The binder covered a patch of the sensory/regulatory protein RpfC from Opitutae where two helices and neighboring loops present leucines, valines and prolines, bordered by charged and polar side chains. Binding effects described here, like the structures behind them, were computed and are not experimental measurements.

Target sequence, possibly a single domain of the protein: MTPSVSTPLPAVAPSPTARRGLQVLYAEDLPELRQLMRLVLTPEGHDLEAVADGSLALARLQEPSARFDLLITDHHMPVMNGLDLVRAVRRLPFAGRIIVFSSELDPQVYDAYVDLRVDQVLAKPVRPAALRRLIADLFPAPAPA

Starting design, an 88-residue minibinder: DSELERIARQVDRAFETGSRDTAALNDLARRLMPFLPPKARRQMEAFWADHGGTVDDADALTDAALWMVERIAAARGLTADDLYRPPQ

At the start, binder helices 3 and 4 lay against the target helix bearing E32, L33, L36 and L39. Helices 1 and 4 met a second target stretch, running from the loop residues P125, V126 and R127 into the helix bearing P128 and R132.

Round 1 combined F47Y in helix 3 with E70F in helix 4, and predicted affinity was much lower. Binder F47 had rested against target E32, Q35 and L36, while E70 had touched P128 and formed a salt bridge with R132. The variant could not be placed reliably on the target. The added hydroxyl or the lost carboxylate might have been responsible.

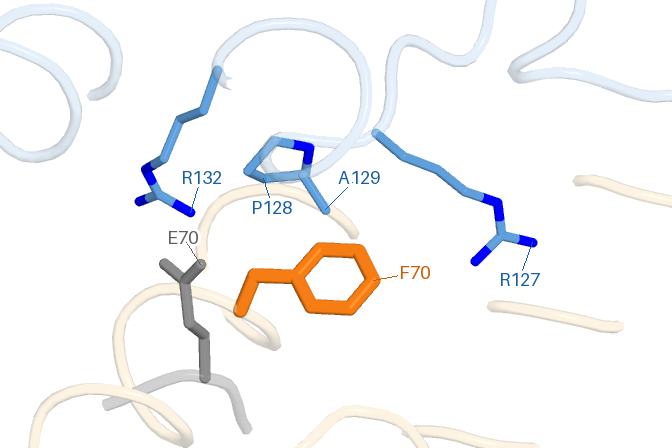
E70F near target P128, A129 and R132, with the old side chain gray, the new one orange and target residues blue. Each close-up shows one of several predicted models, with close polar atoms joined by dashes; only those that persist from model to model count as bonds in the text.

In round 2, H51L in helix 3 was strongly disfavored by the calculation. The histidine had contacted target P31 and E32; leucine kept only E32, and a new hydrogen bond from binder D59 to target S103 did not compensate. A purely hydrocarbon side chain may have been a poor neighbor for the charged E32.

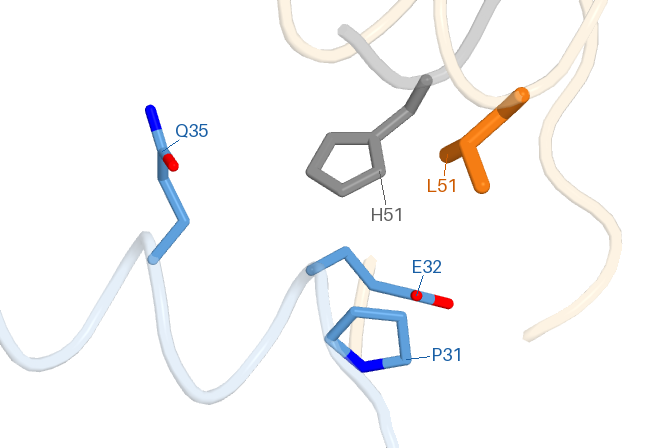
H51L beside target P31, E32 and Q35.

Round 3 paired F15E in helix 1 with M44F in helix 3, giving far lower predicted affinity. Binder F15 had covered target P125, V126 and R127, whereas M44 only grazed L39. No dependable binding mode emerged. Exchanging a broad aromatic face for a charge was a plausible cause, but the bulkier residue at 44 could also have contributed.

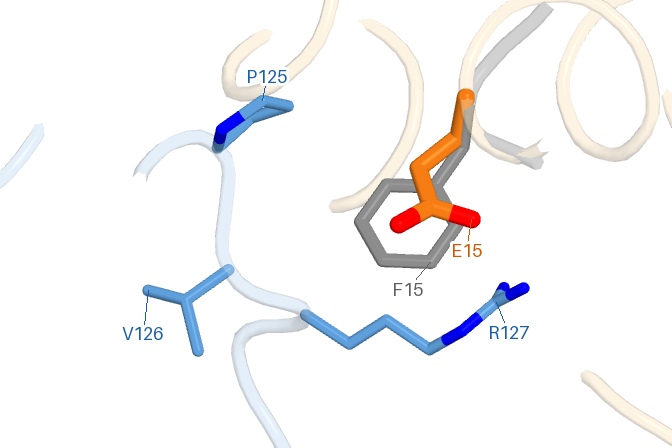
F15E with target P125, V126 and R127.

With L66A in helix 4, round 4 left predicted affinity about the same. Alanine retained the leucine's contact with target P128 but lost R127. Among other shifts, binder D59 gained a salt bridge to target K124 while E16 lost its bridge to R127. These changes may have offset one another, and the starting sequence remained the best design so far.

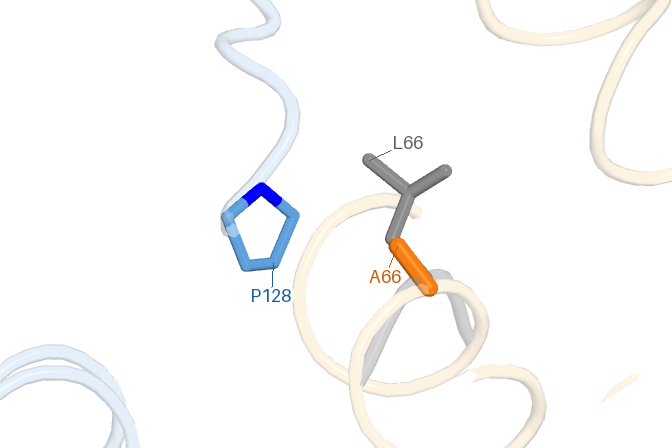
L66A next to target P128.

Round 5 tested R71E in helix 4, and predicted affinity was higher. The arginine had sat close to target R132, placing two positive charges together. Glutamate made no lasting contact of its own, so relief of repulsion was the likely benefit. Binder E70 also gained packing and a backbone hydrogen bond with target A129, and binder D50 a hydrogen bond to Q35. R71E was carried forward.

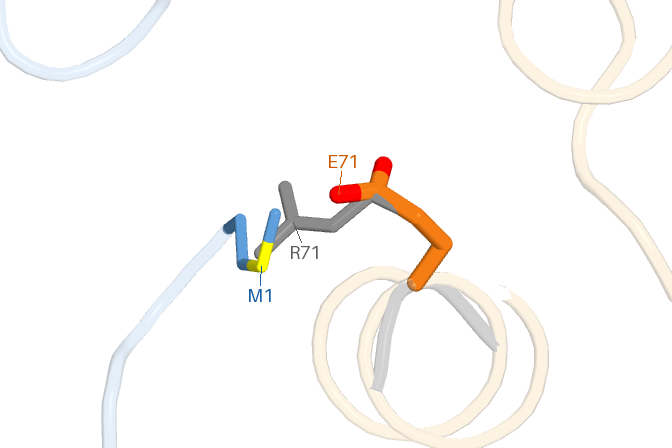
R71E, with target M1 drawn.

Round 6 brought together E16R in helix 1 and D59E in helix 4, a pair favored by the calculation. Binder position 16 gave up its salt bridge and now merely brushed target R127. At 59, aspartate had scarcely reached target L33, but the longer glutamate lay against L33 and K124 and formed a salt bridge with the lysine. Extra reach offered an explanation, although neither substitution was tested alone. Both joined the best design so far.

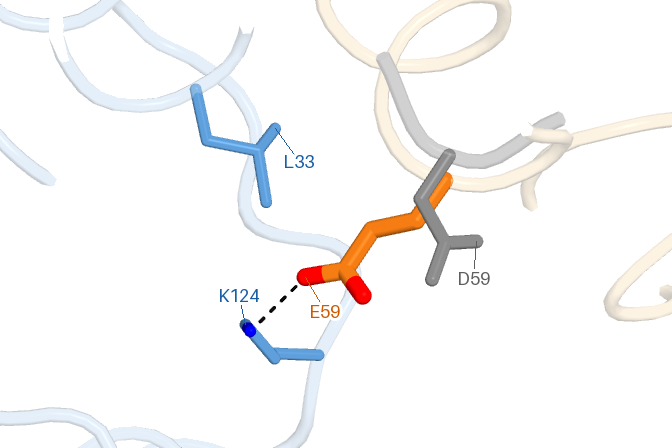
D59E with target L33 and K124.

In round 7, A46T in helix 3 plus E70F made predicted affinity much lower. Binder A46 had been only marginally in contact with target Q35, while E70 had engaged P128, the A129 backbone and R132. The model found no convincing placement. Phenylalanine could supply neither of the glutamate's polar interactions, which cast suspicion on E70F without clearing A46T.

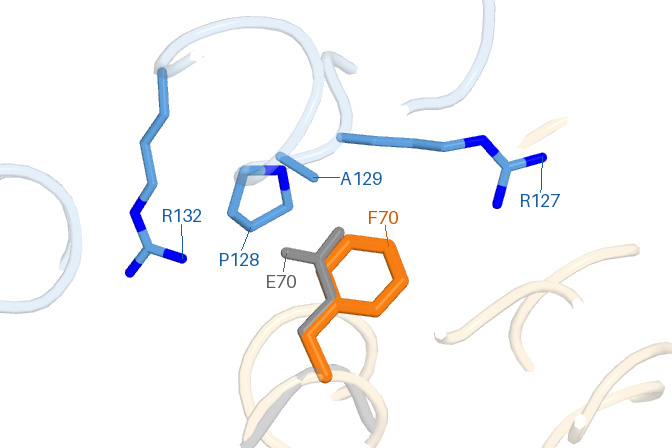
E70F with target R127, P128, A129 and R132.

Round 8 introduced A64W in helix 4 and T79F in a loop, and the calculation strongly disfavored them. Binder A64 had fitted against target L36, while T79 had no stable partner on the target. The variant's position was uncertain. Tryptophan may have been too large for a space occupied by a methyl group, though its effect was not isolated.

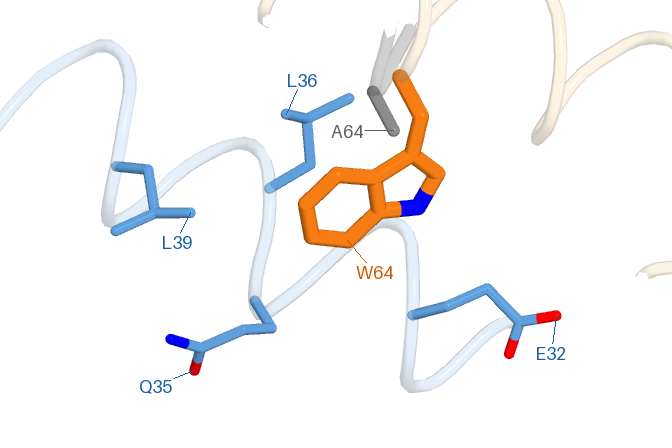
A64W facing target E32, Q35, L36 and L39.

After M44K in round 9, predicted affinity was far lower. This helix 3 methionine had made only glancing contact with target L36 and L39, yet the lysine variant had no trustworthy binding mode. Such light contacts hardly explained the loss. Perhaps methionine supported the binder's own packing, or a charge was costly beside the leucines.

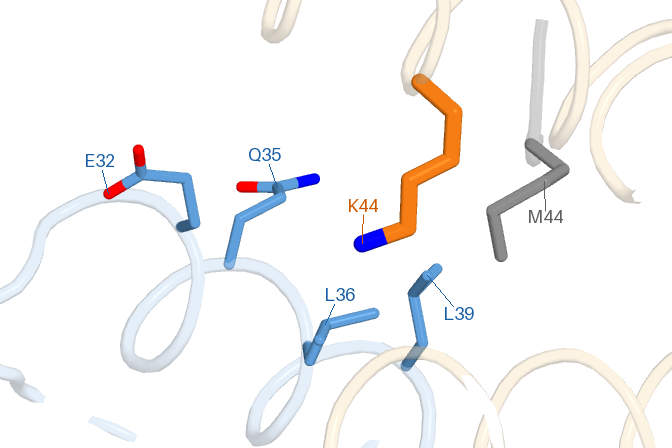
M44K near target Q35, L36 and L39.

Round 10 changed the neighboring residue with Q43Y, which was heavily disfavored by the calculation. Glutamine had leaned on target L39, and with tyrosine the complex could not be modelled confidently. Aromatic rings often pack well on leucine, but this one may have been too wide and rigid for the site.

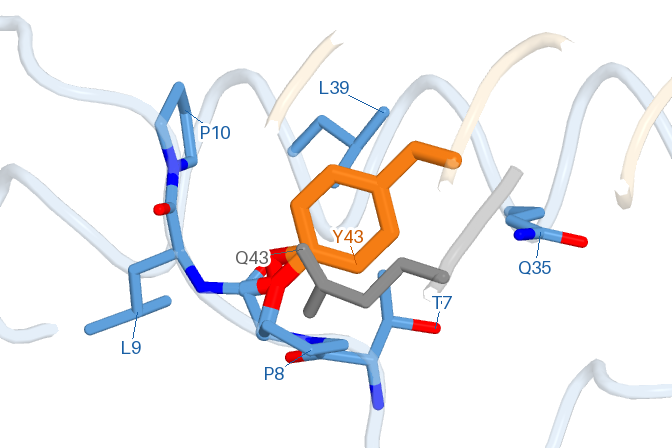
Q43Y with target Q35, L39 and the stretch from T7 to P10.

For E59Q in round 11, predicted affinity was essentially unchanged. The helix 4 glutamine preserved contact with target L33 and K124, replacing the salt bridge to the lysine with a hydrogen bond. Length and a polar tip therefore seemed sufficient here, even without charge. The best design so far kept E59.

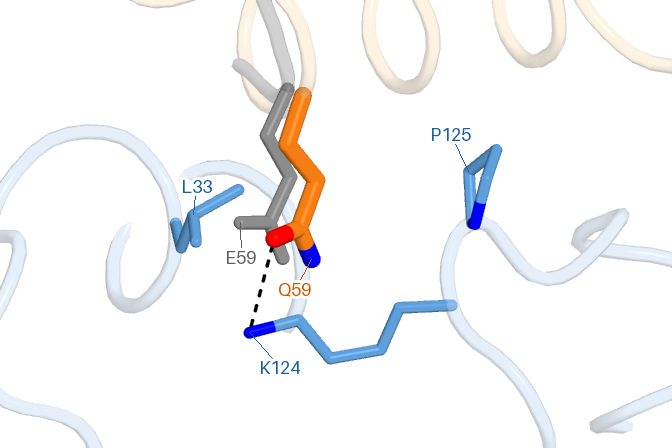
E59Q alongside target L33, K124 and P125.

Round 12 tried F15H in helix 1, and predicted affinity was lower. Histidine still lay on target P125 and R127, and added hydrogen bonds to R127 and the P125 backbone. Elsewhere, binder D81 gained a salt bridge to R127 and L66 shifted from P128 to R127. The new polar contacts apparently did not repay the loss of the larger hydrophobic ring, perhaps because such groups must first shed water.

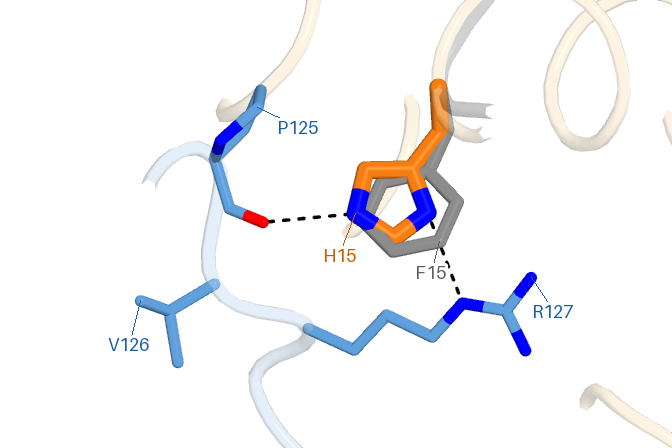
F15H against target P125, V126 and R127.

The substitutions of round 13, D12K in helix 1 and D81T in helix 5, gave much lower predicted affinity. Binder D12 had formed a salt bridge with target R127, while D81 had no persistent target contact. No reliable complex was obtained. Turning attraction into repulsion at position 12 was the likelier cause, though the pair could not be separated.

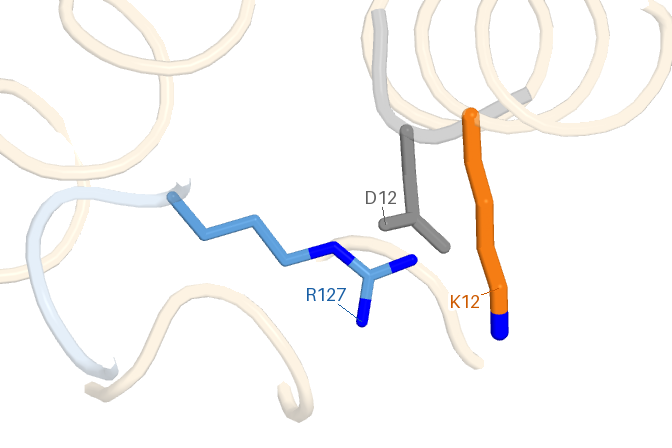
D12K near target R127.

Round 14 made D63L in helix 4, and predicted affinity was higher. Aspartate had touched target L33; leucine instead contacted L36 and P128, spanning the two target stretches, and binder L66 regained R127. Replacing a carboxylate with hydrocarbon probably suited this nonpolar surface and avoided the cost of burying a charge. D63L entered the best design so far.

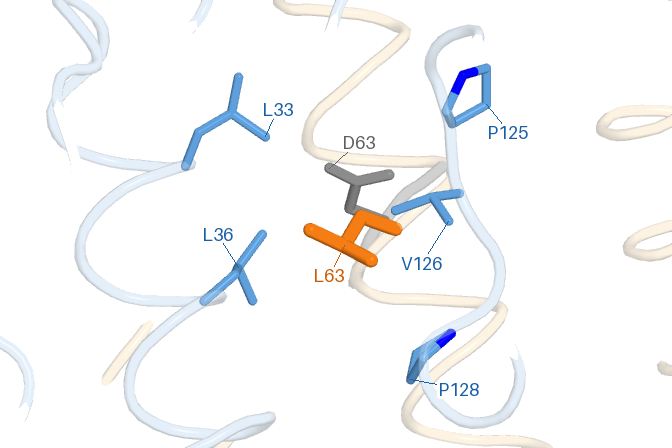
D63L among target L33, L36, P125, V126 and P128.

In round 15, the loop substitution R20E left predicted affinity about level. Neither side chain held a contact with the target, consistent with a position too remote for charge reversal to matter. R20 stayed.

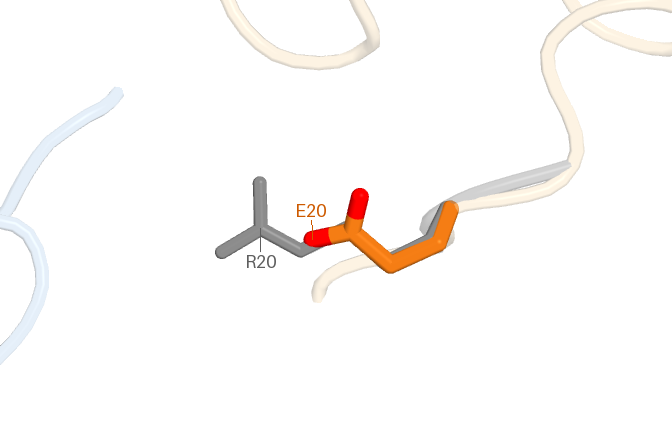
R20E, with no target residue close enough to be drawn.

Round 16 examined H51N in helix 3, which the calculation neither favored nor disfavored. Asparagine lost target P31 but retained E32 and the hydrogen bond to Q35 that histidine was by then making. Binder D50 and V55 also lost their contacts with Q35 and E32, respectively. Alongside the leucine result from an earlier background, this suggested that polarity mattered more than touching P31. H51 was retained.

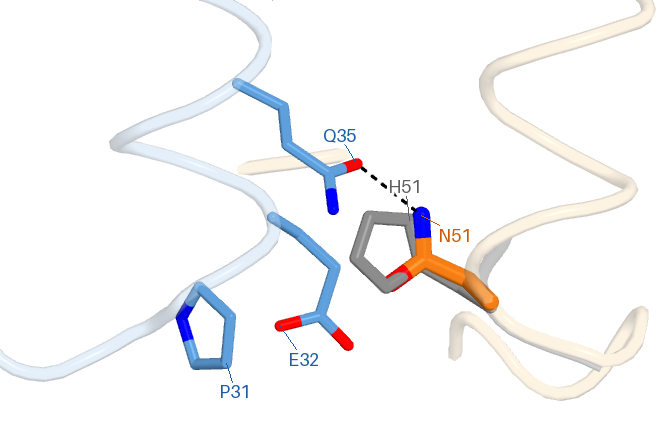
H51N beside target P31, E32 and Q35.

With E70Q in round 17, predicted affinity was much lower. The helix 4 glutamate had contacted target P128 and A129 and hydrogen-bonded to the A129 backbone. The variant bound differently in the model, with glutamine against target L30. Since the two side chains are similar in size, charge was implicated: a carboxylate suits the exposed backbone NH groups at the start of a helix, where A129 lay.

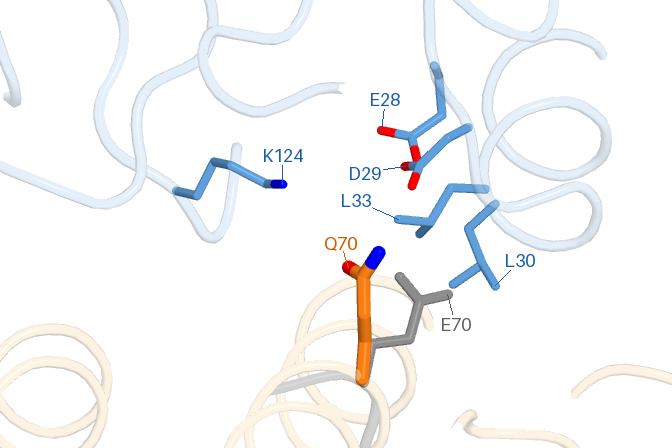
E70Q with target E28, D29, L30, L33 and K124.

Round 18 tested R20S, and predicted affinity showed no clear change. Serine, like arginine, found no regular target partner from this loop. Binder R16 came near the similarly charged target R127 without an evident net penalty. The substitution was not kept.

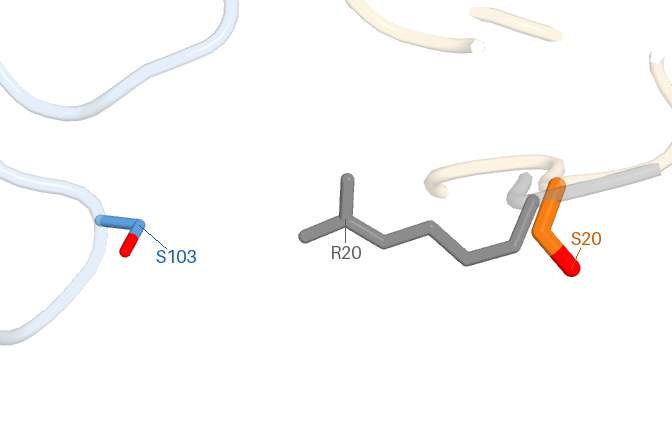
R20S, with target S103 drawn.

The best design overall came from round 14 and carried E16R+D59E+D63L+R71E. Its predicted affinity was much higher than at the start, and its interface was modelled with confidence.

Final sequence: DSELERIARQVDRAFRTGSRDTAALNDLARRLMPFLPPKARRQMEAFWADHGGTVDDAEALTLAALWMVEEIAAARGLTADDLYRPPQ

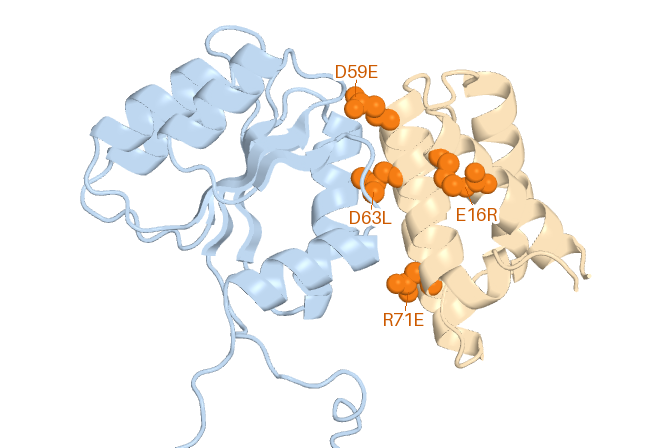
The whole final complex, with the target pale blue, the binder pale orange and side chains that differ from the start as orange spheres.

Taken together, the predictions favored a hydrophobic center with well-placed polar groups around it. Leucine at binder position 63 suited target L36 and P128, and phenylalanine at 15 was preferred to histidine over the P125 to R127 loop. Binder F47 and A64 on L36, and W67 on L39 and V40, completed that center, although their individual contributions were not established.

At the edges, the calculation favored glutamate at binder position 70 by the target A129 backbone, and glutamate over arginine at 71 near R132. It accepted glutamate or glutamine at 59 beside K124, and histidine or asparagine at 51 beside E32 and Q35. Binder D12 kept its salt bridge to R127, while positions 20 and 66 tolerated the changes tried. The predictions argued against neutralizing 70 or placing tyrosine at 43, lysine at 44 or leucine at 51. Less certainly, because they were tested only in pairs, a positive charge at 12 and a bulky side chain at 64 also looked best avoided.